Researcher: The target, a HEPN domain-containing protein, has this sequence: MMVSNEEIRQNWKKIDGQLKEARRFLDEEKIDDALYFVWIAAENIVNSLKTAVNGFYLKDHRQKTYLLKDYFVLGMLKKDYSKTFKRLSKYRLVAEFHPYTSIPKDYSEKDVVNYLEEIENMRKETEKILSKRGVLK

The starting minibinder is: MSRLERELEDLLRDLEDVLEQLYDAARAYRRVARRPDGDSRRSKIEMKAIQGKVDKLLERYFELDDDADEVQDRIRAEQ

Modelled complex:
Amino acid sequence: MMVSNEEIRQNWKKIDGQLKEARRFLDEEKIDDALYFVWIAAENIVNSLKTAVNGFYLKDHRQKTYLLKDYFVLGMLKKDYSKTFKRLSKYRLVAEFHPYTSIPKDYSEKDVVNYLEEIENMRKETEKILSKRGVLK
Amino acid sequence: MSRLERELEDLLRDLEDVLEQLYDAARAYRRVARRPDGDSRRSKIEMKAIQGKVDKLLERYFELDDDADEVQDRIRAEQ
């Protein structure tokens, strides 16, 4: 399916709300909810970036992880966000099934704060790329 | 489609199947907890058994996820 710039803009508008929700949940000490919204924001940032470049969605977050690594190697992103993205993709699953598992959580409040700050930076860098490509104004 | 790309697709299919089973187990847990006798010893034993199943499914998911990472790395190395 072809994805239009308007569809990307609509997706982009959701990201600010998702990061605000993550911050709110952190302030409320609801760490699992905060992690979930950090993940959703991160995924939507990468979906917007990939769609703007290639015009189609990546189905698998492994491919999204490699996109972030490749963009760092190419100098388009100043930081390698792929490690944080990969960790978030795994941690959100534990957060989602936490009430039903005895497997302990592998992330702390400090981790979620750090991930939120990194994803906020990733948003800023991605915004510059999307603006240069004429996707955002 | 290459042999490695086919292997990756099979792993992704297995991951989706395990995830579906995780959601099924979570629903089963909630059903037992919501019964009129949900606080009974028998219901608690049943919920603990379901929790054990979720634990195994999560371990399986992470094993498959690591396998998929490995296959993907090999695909990229051959490109």
């Amino acid at each position: 399916m072809m994805v239009s710039n308007e569809e990307i803009r609509q997706n982009w508008k959701k990201i600010d709300g998702q990061l605000k929700e993550a911050r709110r949940f952190l302030d409320e000490e609801k760490i699992d909810d905060a992690l979930y919204f950090v993940w959703i924001a991160a995924e939507n940032i990468v979906n917007s970036l990939k769609t703007a470049v290639n015009g189609f969605y990546l189905k698998d977050h492994r491919q999204k992880t490699y996109l972030l690594k490749d963009y760092f190697v190419l100098g388009m992103l100043k930081k390698d966000y792929s490690k944080t993205f990969k960790r978030l993709s795994k941690y959100r699953l534990v957060a989602e099934f936490h009430p039903y598992t005895s497997i302990p959580k592998d992330y702390s409040e400090k981790d979620v704060v750090n991930y939120l700050e990194e994803i906020e930076n990733m948003r800023k860098e991605t915004e510059k790329i999307l603006s240069k490509r004429g996707v955002l104004k | 489609m290459s042999r490695l790309e086919r292997e990756l697709e099979d792993l992704l299919r297995d991951l989706e199947d395990v995830l579906e089973q995780l959601y099924d187990a979570a629903r089963a847990y909630r059903r037992v907890a919501r019964r009129p006798d949900g606080d009974s010893r028998r219901s608690k034993i049943e919920m603990k058994a379901i929790q054990g199943k979720v634990d195994k499914l999560l371990e399986r998911y992470f094993e498959l996820d690591d396998d998929a990472d490995e296959v993907q790395d090999r695909i990229r190395a051959e490109q």

How does it sit?

Modeller: Every structure and binding outcome here is computed rather than measured. The binder's first helix lies against target E96, F97 and Y100. Its second runs from the target's Y100–I103 loop, across L93 and V94, to charged residues including R62, K86 and K90.

Researcher: The first trial changes the binder's D to L at position 55 and D to E at position 65. Better, worse or a tie?

Modeller: Far worse, by prediction. Binder D55 hydrogen-bonds to target T101 and S102, whereas leucine, with no polar tip, only touches I103. Binder E65 trades a salt bridge with target R62 for contact with K86, and the binder shifts. Neither replacement is kept.

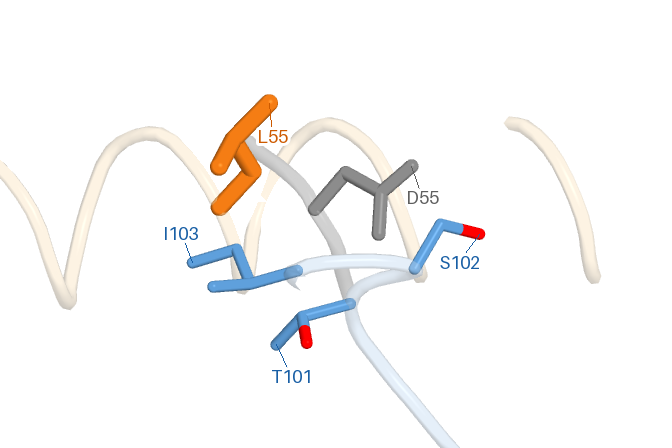
D to L at position 55 near target T101, S102 and I103, with the old side chain gray, the new orange and the target blue. In every panel, a dashed line is a polar contact in that particular model; a bond that most other predictions lack is treated as absent in the text.

Researcher: Would L to N at position 22 and D to Q at position 69 strengthen the grip?

Modeller: No, the predicted grip weakens. Binder N22 still meets target F97, while neutral Q69 loses the salt bridges to target R62 and K86. Either replacement could be responsible.

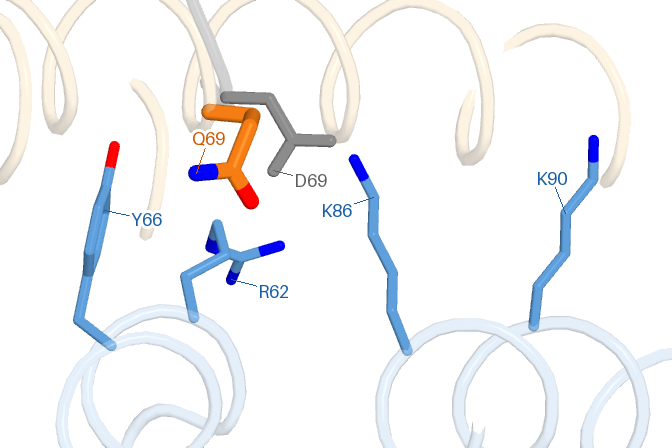
D to Q at position 69, with target R62, K86 and K90.

Researcher: Do D to F at position 55 and F to Y at position 62 make the binder less effective?

Modeller: Yes, far less, as modelled. Binder Y62 keeps its packing and adds a hydrogen bond to target K90's backbone. F55 forfeits the hydrogen bonds to the target loop, which seems the likelier cost.

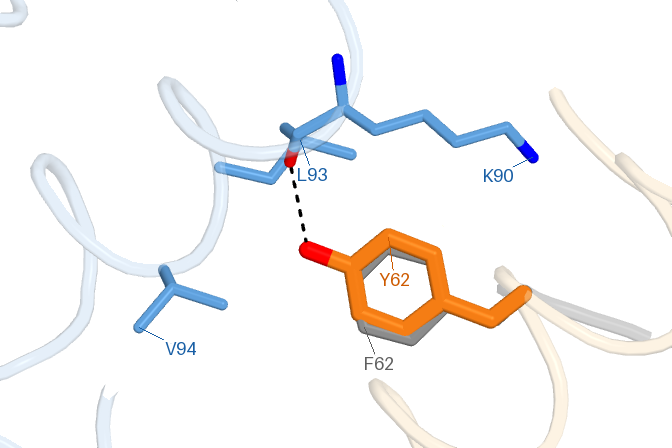
F to Y at position 62, with target K90, L93 and V94.

Researcher: With Q to L at position 51 and D to W at position 65, is binding weaker or stronger?

Modeller: Weaker is the prediction. Binder L51 keeps target Y100 but leaves T101 and S102, polar neighbours that may suit glutamine better. Bulky W65 abandons target R62 to lie against K86, S89 and K90.

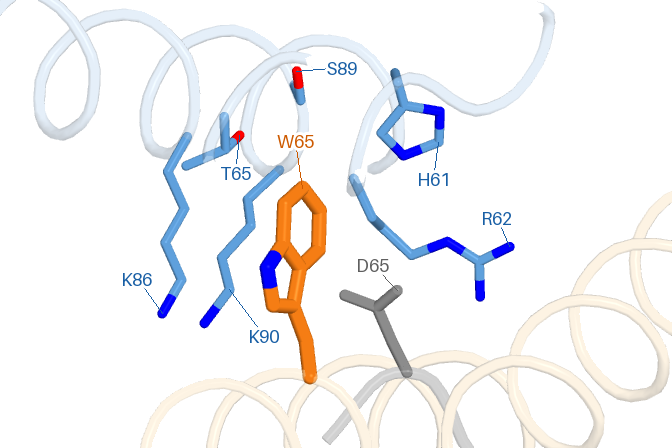
D to W at position 65, with target R62, K86, S89 and K90.

Researcher: What is expected from V to I at position 54 and D to Q at position 66?

Modeller: Binding is likely comparable, so the start remains the best design so far. Binder I54 holds target Y100 but loses T101. Q66 drops the salt bridge to target K90, which binder D69 picks up, perhaps compensating.

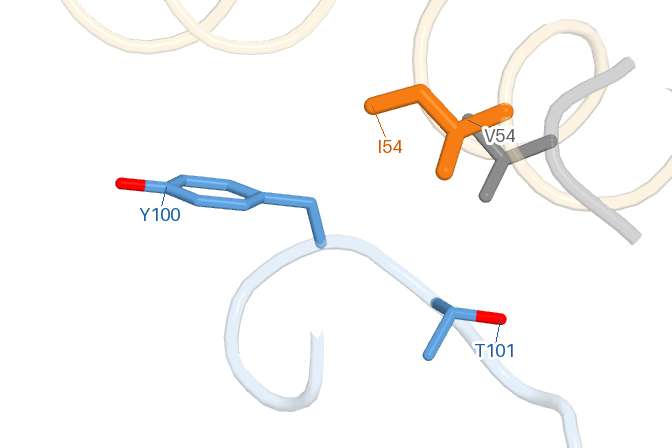
V to I at position 54, with target Y100 and T101.

Researcher: How would you rate L to Y at position 22 with R to Q at position 30?

Modeller: Worse, in the predictions. Binder Q30 preserves the hydrogen bond to target Y100. The larger Y22 reaches target L93 as well as F97, but binder L19 and F62 lose their respective contacts with F97 and L93, possibly through crowding.

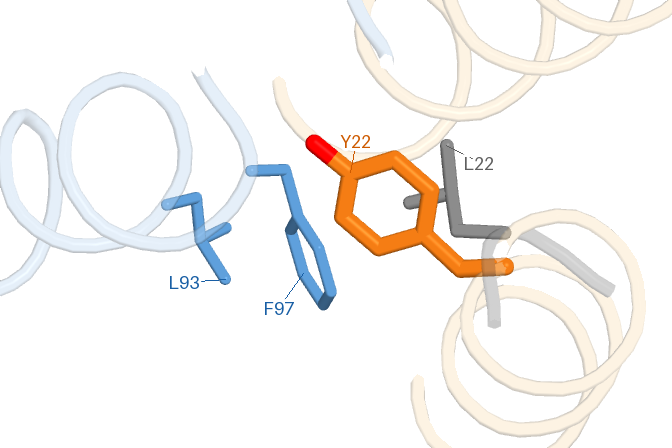
L to Y at position 22, with target L93 and F97.

Researcher: Would V to I at position 54 and L to K at position 58 tighten the hold?

Modeller: No, the computed hold is much weaker. Binder L58 nestles among target L93, F97, T101 and I103, while lysine only grazes that patch. Since I54 was tolerated earlier, a charge in this largely hydrophobic site is the probable cause.

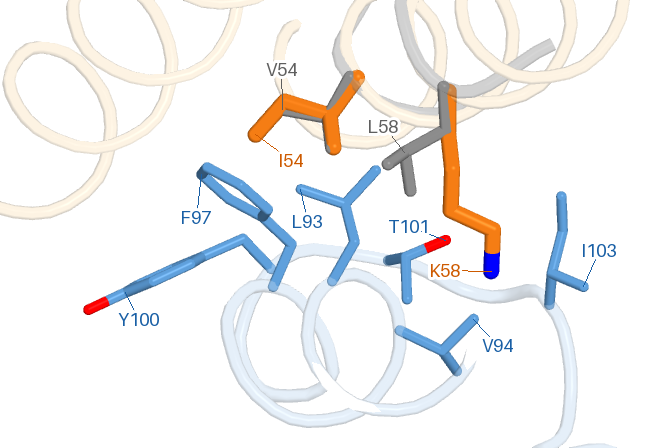
L to K at position 58 and V to I at position 54, with target L93, F97, Y100, T101 and I103.

Researcher: Do F to N at position 62 and A to Q at position 68 reduce effectiveness?

Modeller: Yes, predicted binding falls. Binder F62's ring covers target L93, V94 and K90, a surface that small, polar asparagine seems unable to fill. Binder Q68 also loses alanine's contact with target R62.

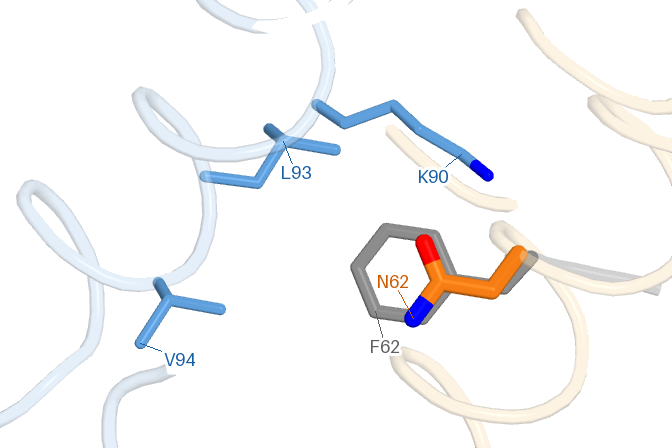
F to N at position 62, with target K90, L93 and V94.

Researcher: Would L to H at position 12 and L to Q at position 15 bind more weakly or more strongly?

Modeller: More strongly, as computed, making this the best design so far. Both leucines only brushed the target. Binder H12 now packs and hydrogen-bonds with target Y66, while Q15 finds no steady partner. That new pairing may outweigh the salt bridges that binder D65 and D69 lose with target R62.

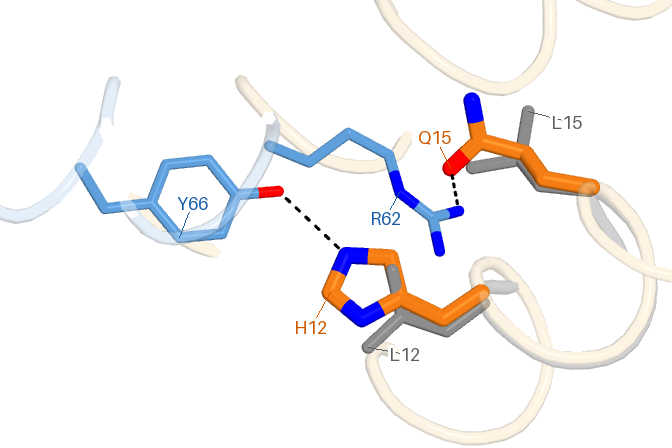
L to H at position 12 and L to Q at position 15, near target R62 and Y66, with the old binder overlaid on the new pose.

Researcher: Building on that, what do you expect from Y to R at position 29 and R to F at position 30?

Modeller: Binding is likely impaired. Binder R29 still rests on target Y100, but F30 loses arginine's packing and hydrogen bond there, suggesting that position 30 benefits from a polar tip.

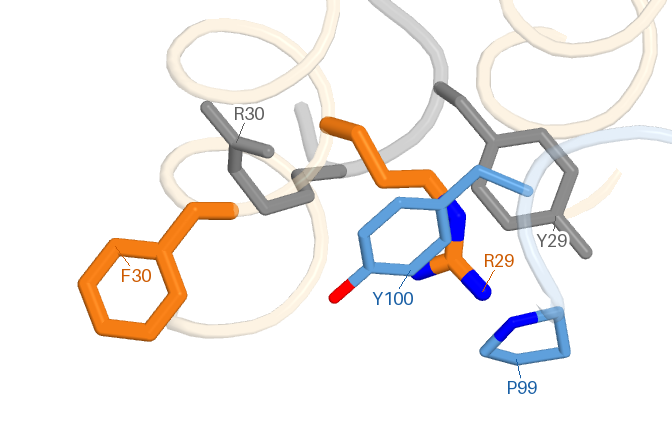
Y to R at position 29 and R to F at position 30, with target P99 and Y100.

Researcher: Is H to S at position 12 with L to I at position 19 better, worse or tied?

Modeller: The prediction is worse. Binder S12 loses target Y66, probably being too short, and I19 moves from target F97 to L93. The salt bridges to target R62 return without making up the difference.

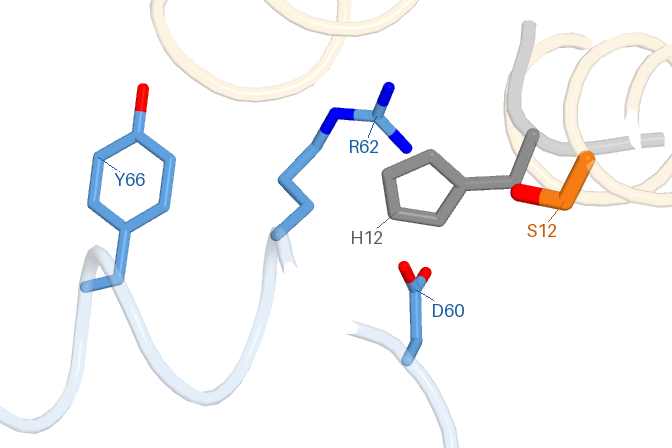
H to S at position 12, with target D60, R62 and Y66.

Researcher: Would Y to R at position 23 and F to P at position 62 improve the grip?

Modeller: No, it is expected to loosen. Binder R23 forms a salt bridge with target E96 but approaches the similarly charged R92. P62 loses all of phenylalanine's packing, and proline may distort the helix.

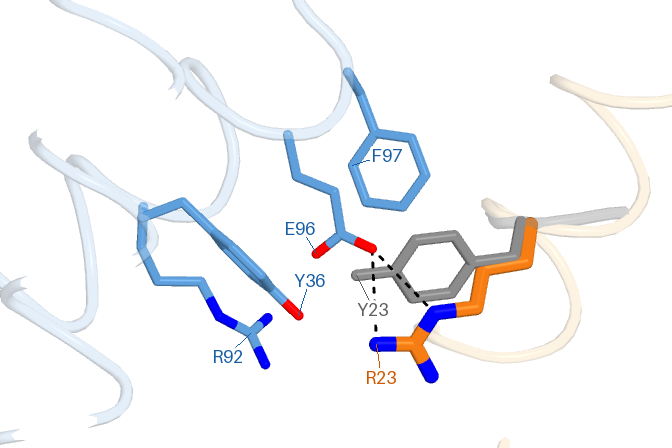
Y to R at position 23, near target R92, E96 and F97, with the old binder overlaid on the new pose.

Researcher: Do E to D at position 16 and D to L at position 69 leave the binder less effective?

Modeller: No, it is predicted to be more effective and becomes the best design so far. Binder D16 forms a salt bridge with target R62, where glutamate had no steady partner. L69 exchanges its salt bridge with target K86 for packing against K86 and Y66, whose ring suits a nonpolar neighbour. Either or both could supply the gain.

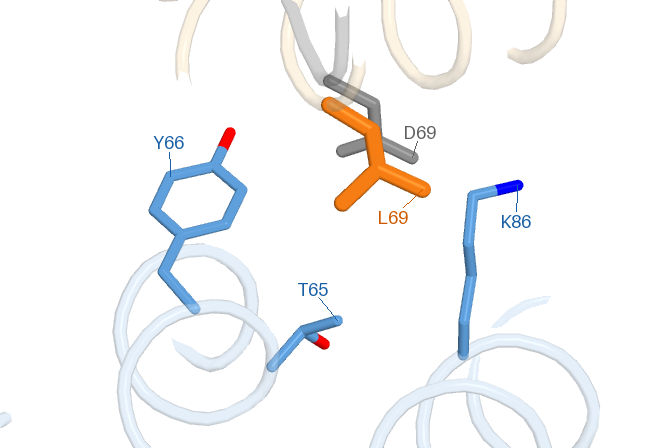
D to L at position 69, with target T65, Y66 and K86.

Researcher: From there, do L to M at position 8 and R to E at position 30 weaken or strengthen binding?

Modeller: Probably neither; the predictions are roughly equal, and neither replacement is kept. Binder M8 packs on target Y66 as leucine did. E30 retains the hydrogen bond to target Y100, so a positive charge appears unnecessary.

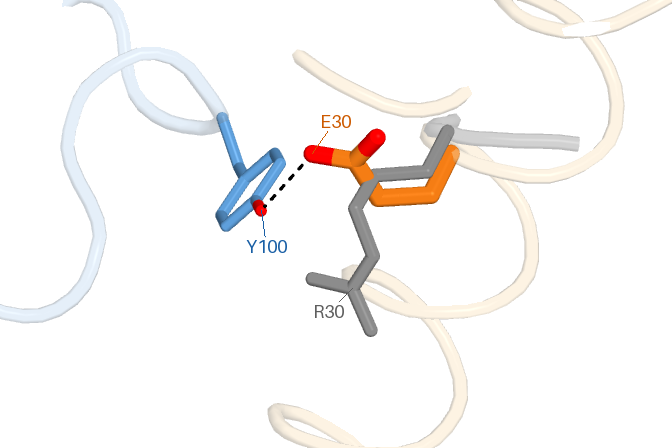
R to E at position 30, with target Y100.

Researcher: What is the expected outcome of H to Q at position 12 and D to Q at position 55?

Modeller: Binding is likely to be greatly impaired. Binder Q12 leaves target Y66 and R62 for H61's backbone, and binder D16's salt bridge disappears. Q55 still hydrogen-bonds to target S102's side chain but loses its backbone and T101. Both ends of the interface suffer, so the cause may be shared.

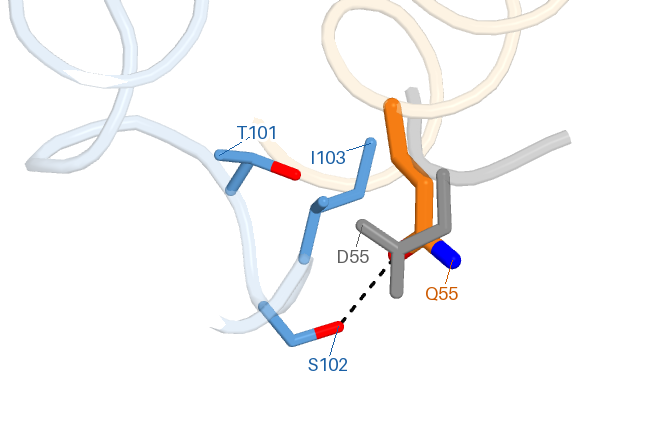
D to Q at position 55, with target T101, S102 and I103.

Researcher: How do you rate L to E at position 22 with Y to H at position 23?

Modeller: A predicted tie, so neither is adopted. Both binder residues still meet target F97, though H23 loses the hydrogen bond to E96. The contacts don't explain why glutamate is tolerated at 22 when the asparagine variant fared worse.

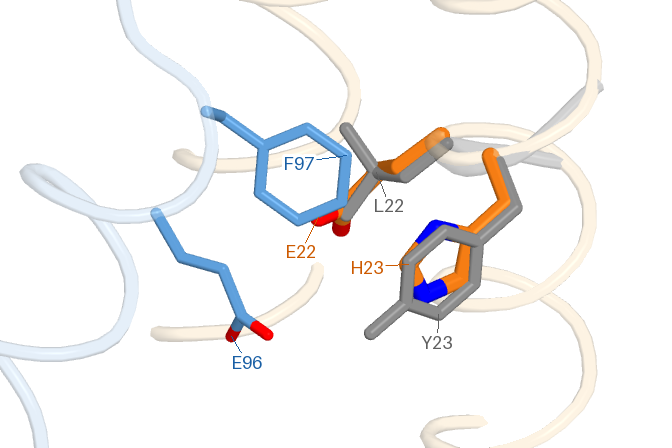
L to E at position 22 and Y to H at position 23, with target E96 and F97.

Researcher: Which design comes out best overall?

Modeller: The one carrying H12, Q15, D16 and L69, predicted to bind far better than the start, with a confidently modelled interface. Its sequence is: MSRLERELEDLHRDQDDVLEQLYDAARAYRRVARRPDGDSRRSKIEMKAIQGKVDKLLERYFELDDDALEVQDRIRAEQ

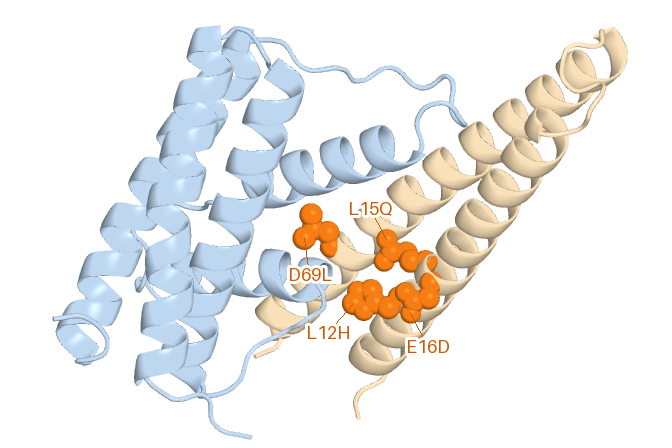
The final complex, with the target pale blue, the binder pale orange and the changed side chains as orange spheres.

Researcher: What does this target want from a binder?

Modeller: Replacements came in pairs, so individual roles are inferred. The predictions favor aspartate at binder position 55, hydrogen-bonded to target T101 and S102, and hydrophobic L58 and F62 over the patch around target L93. Near target Y100, they favor glutamine at 51 and a hydrogen-bonding side chain at 30. Around target R62 and Y66, they favor binder H12 with Q15, which ends up hydrogen-bonded to R62, and acidic D16 with nonpolar L69.

Binder positions 8, 54 and 66 appear more forgiving. The predictions argue against replacing D55, even with glutamine, putting lysine at 58, using asparagine or proline at 62, or giving up H12's hold on target Y66.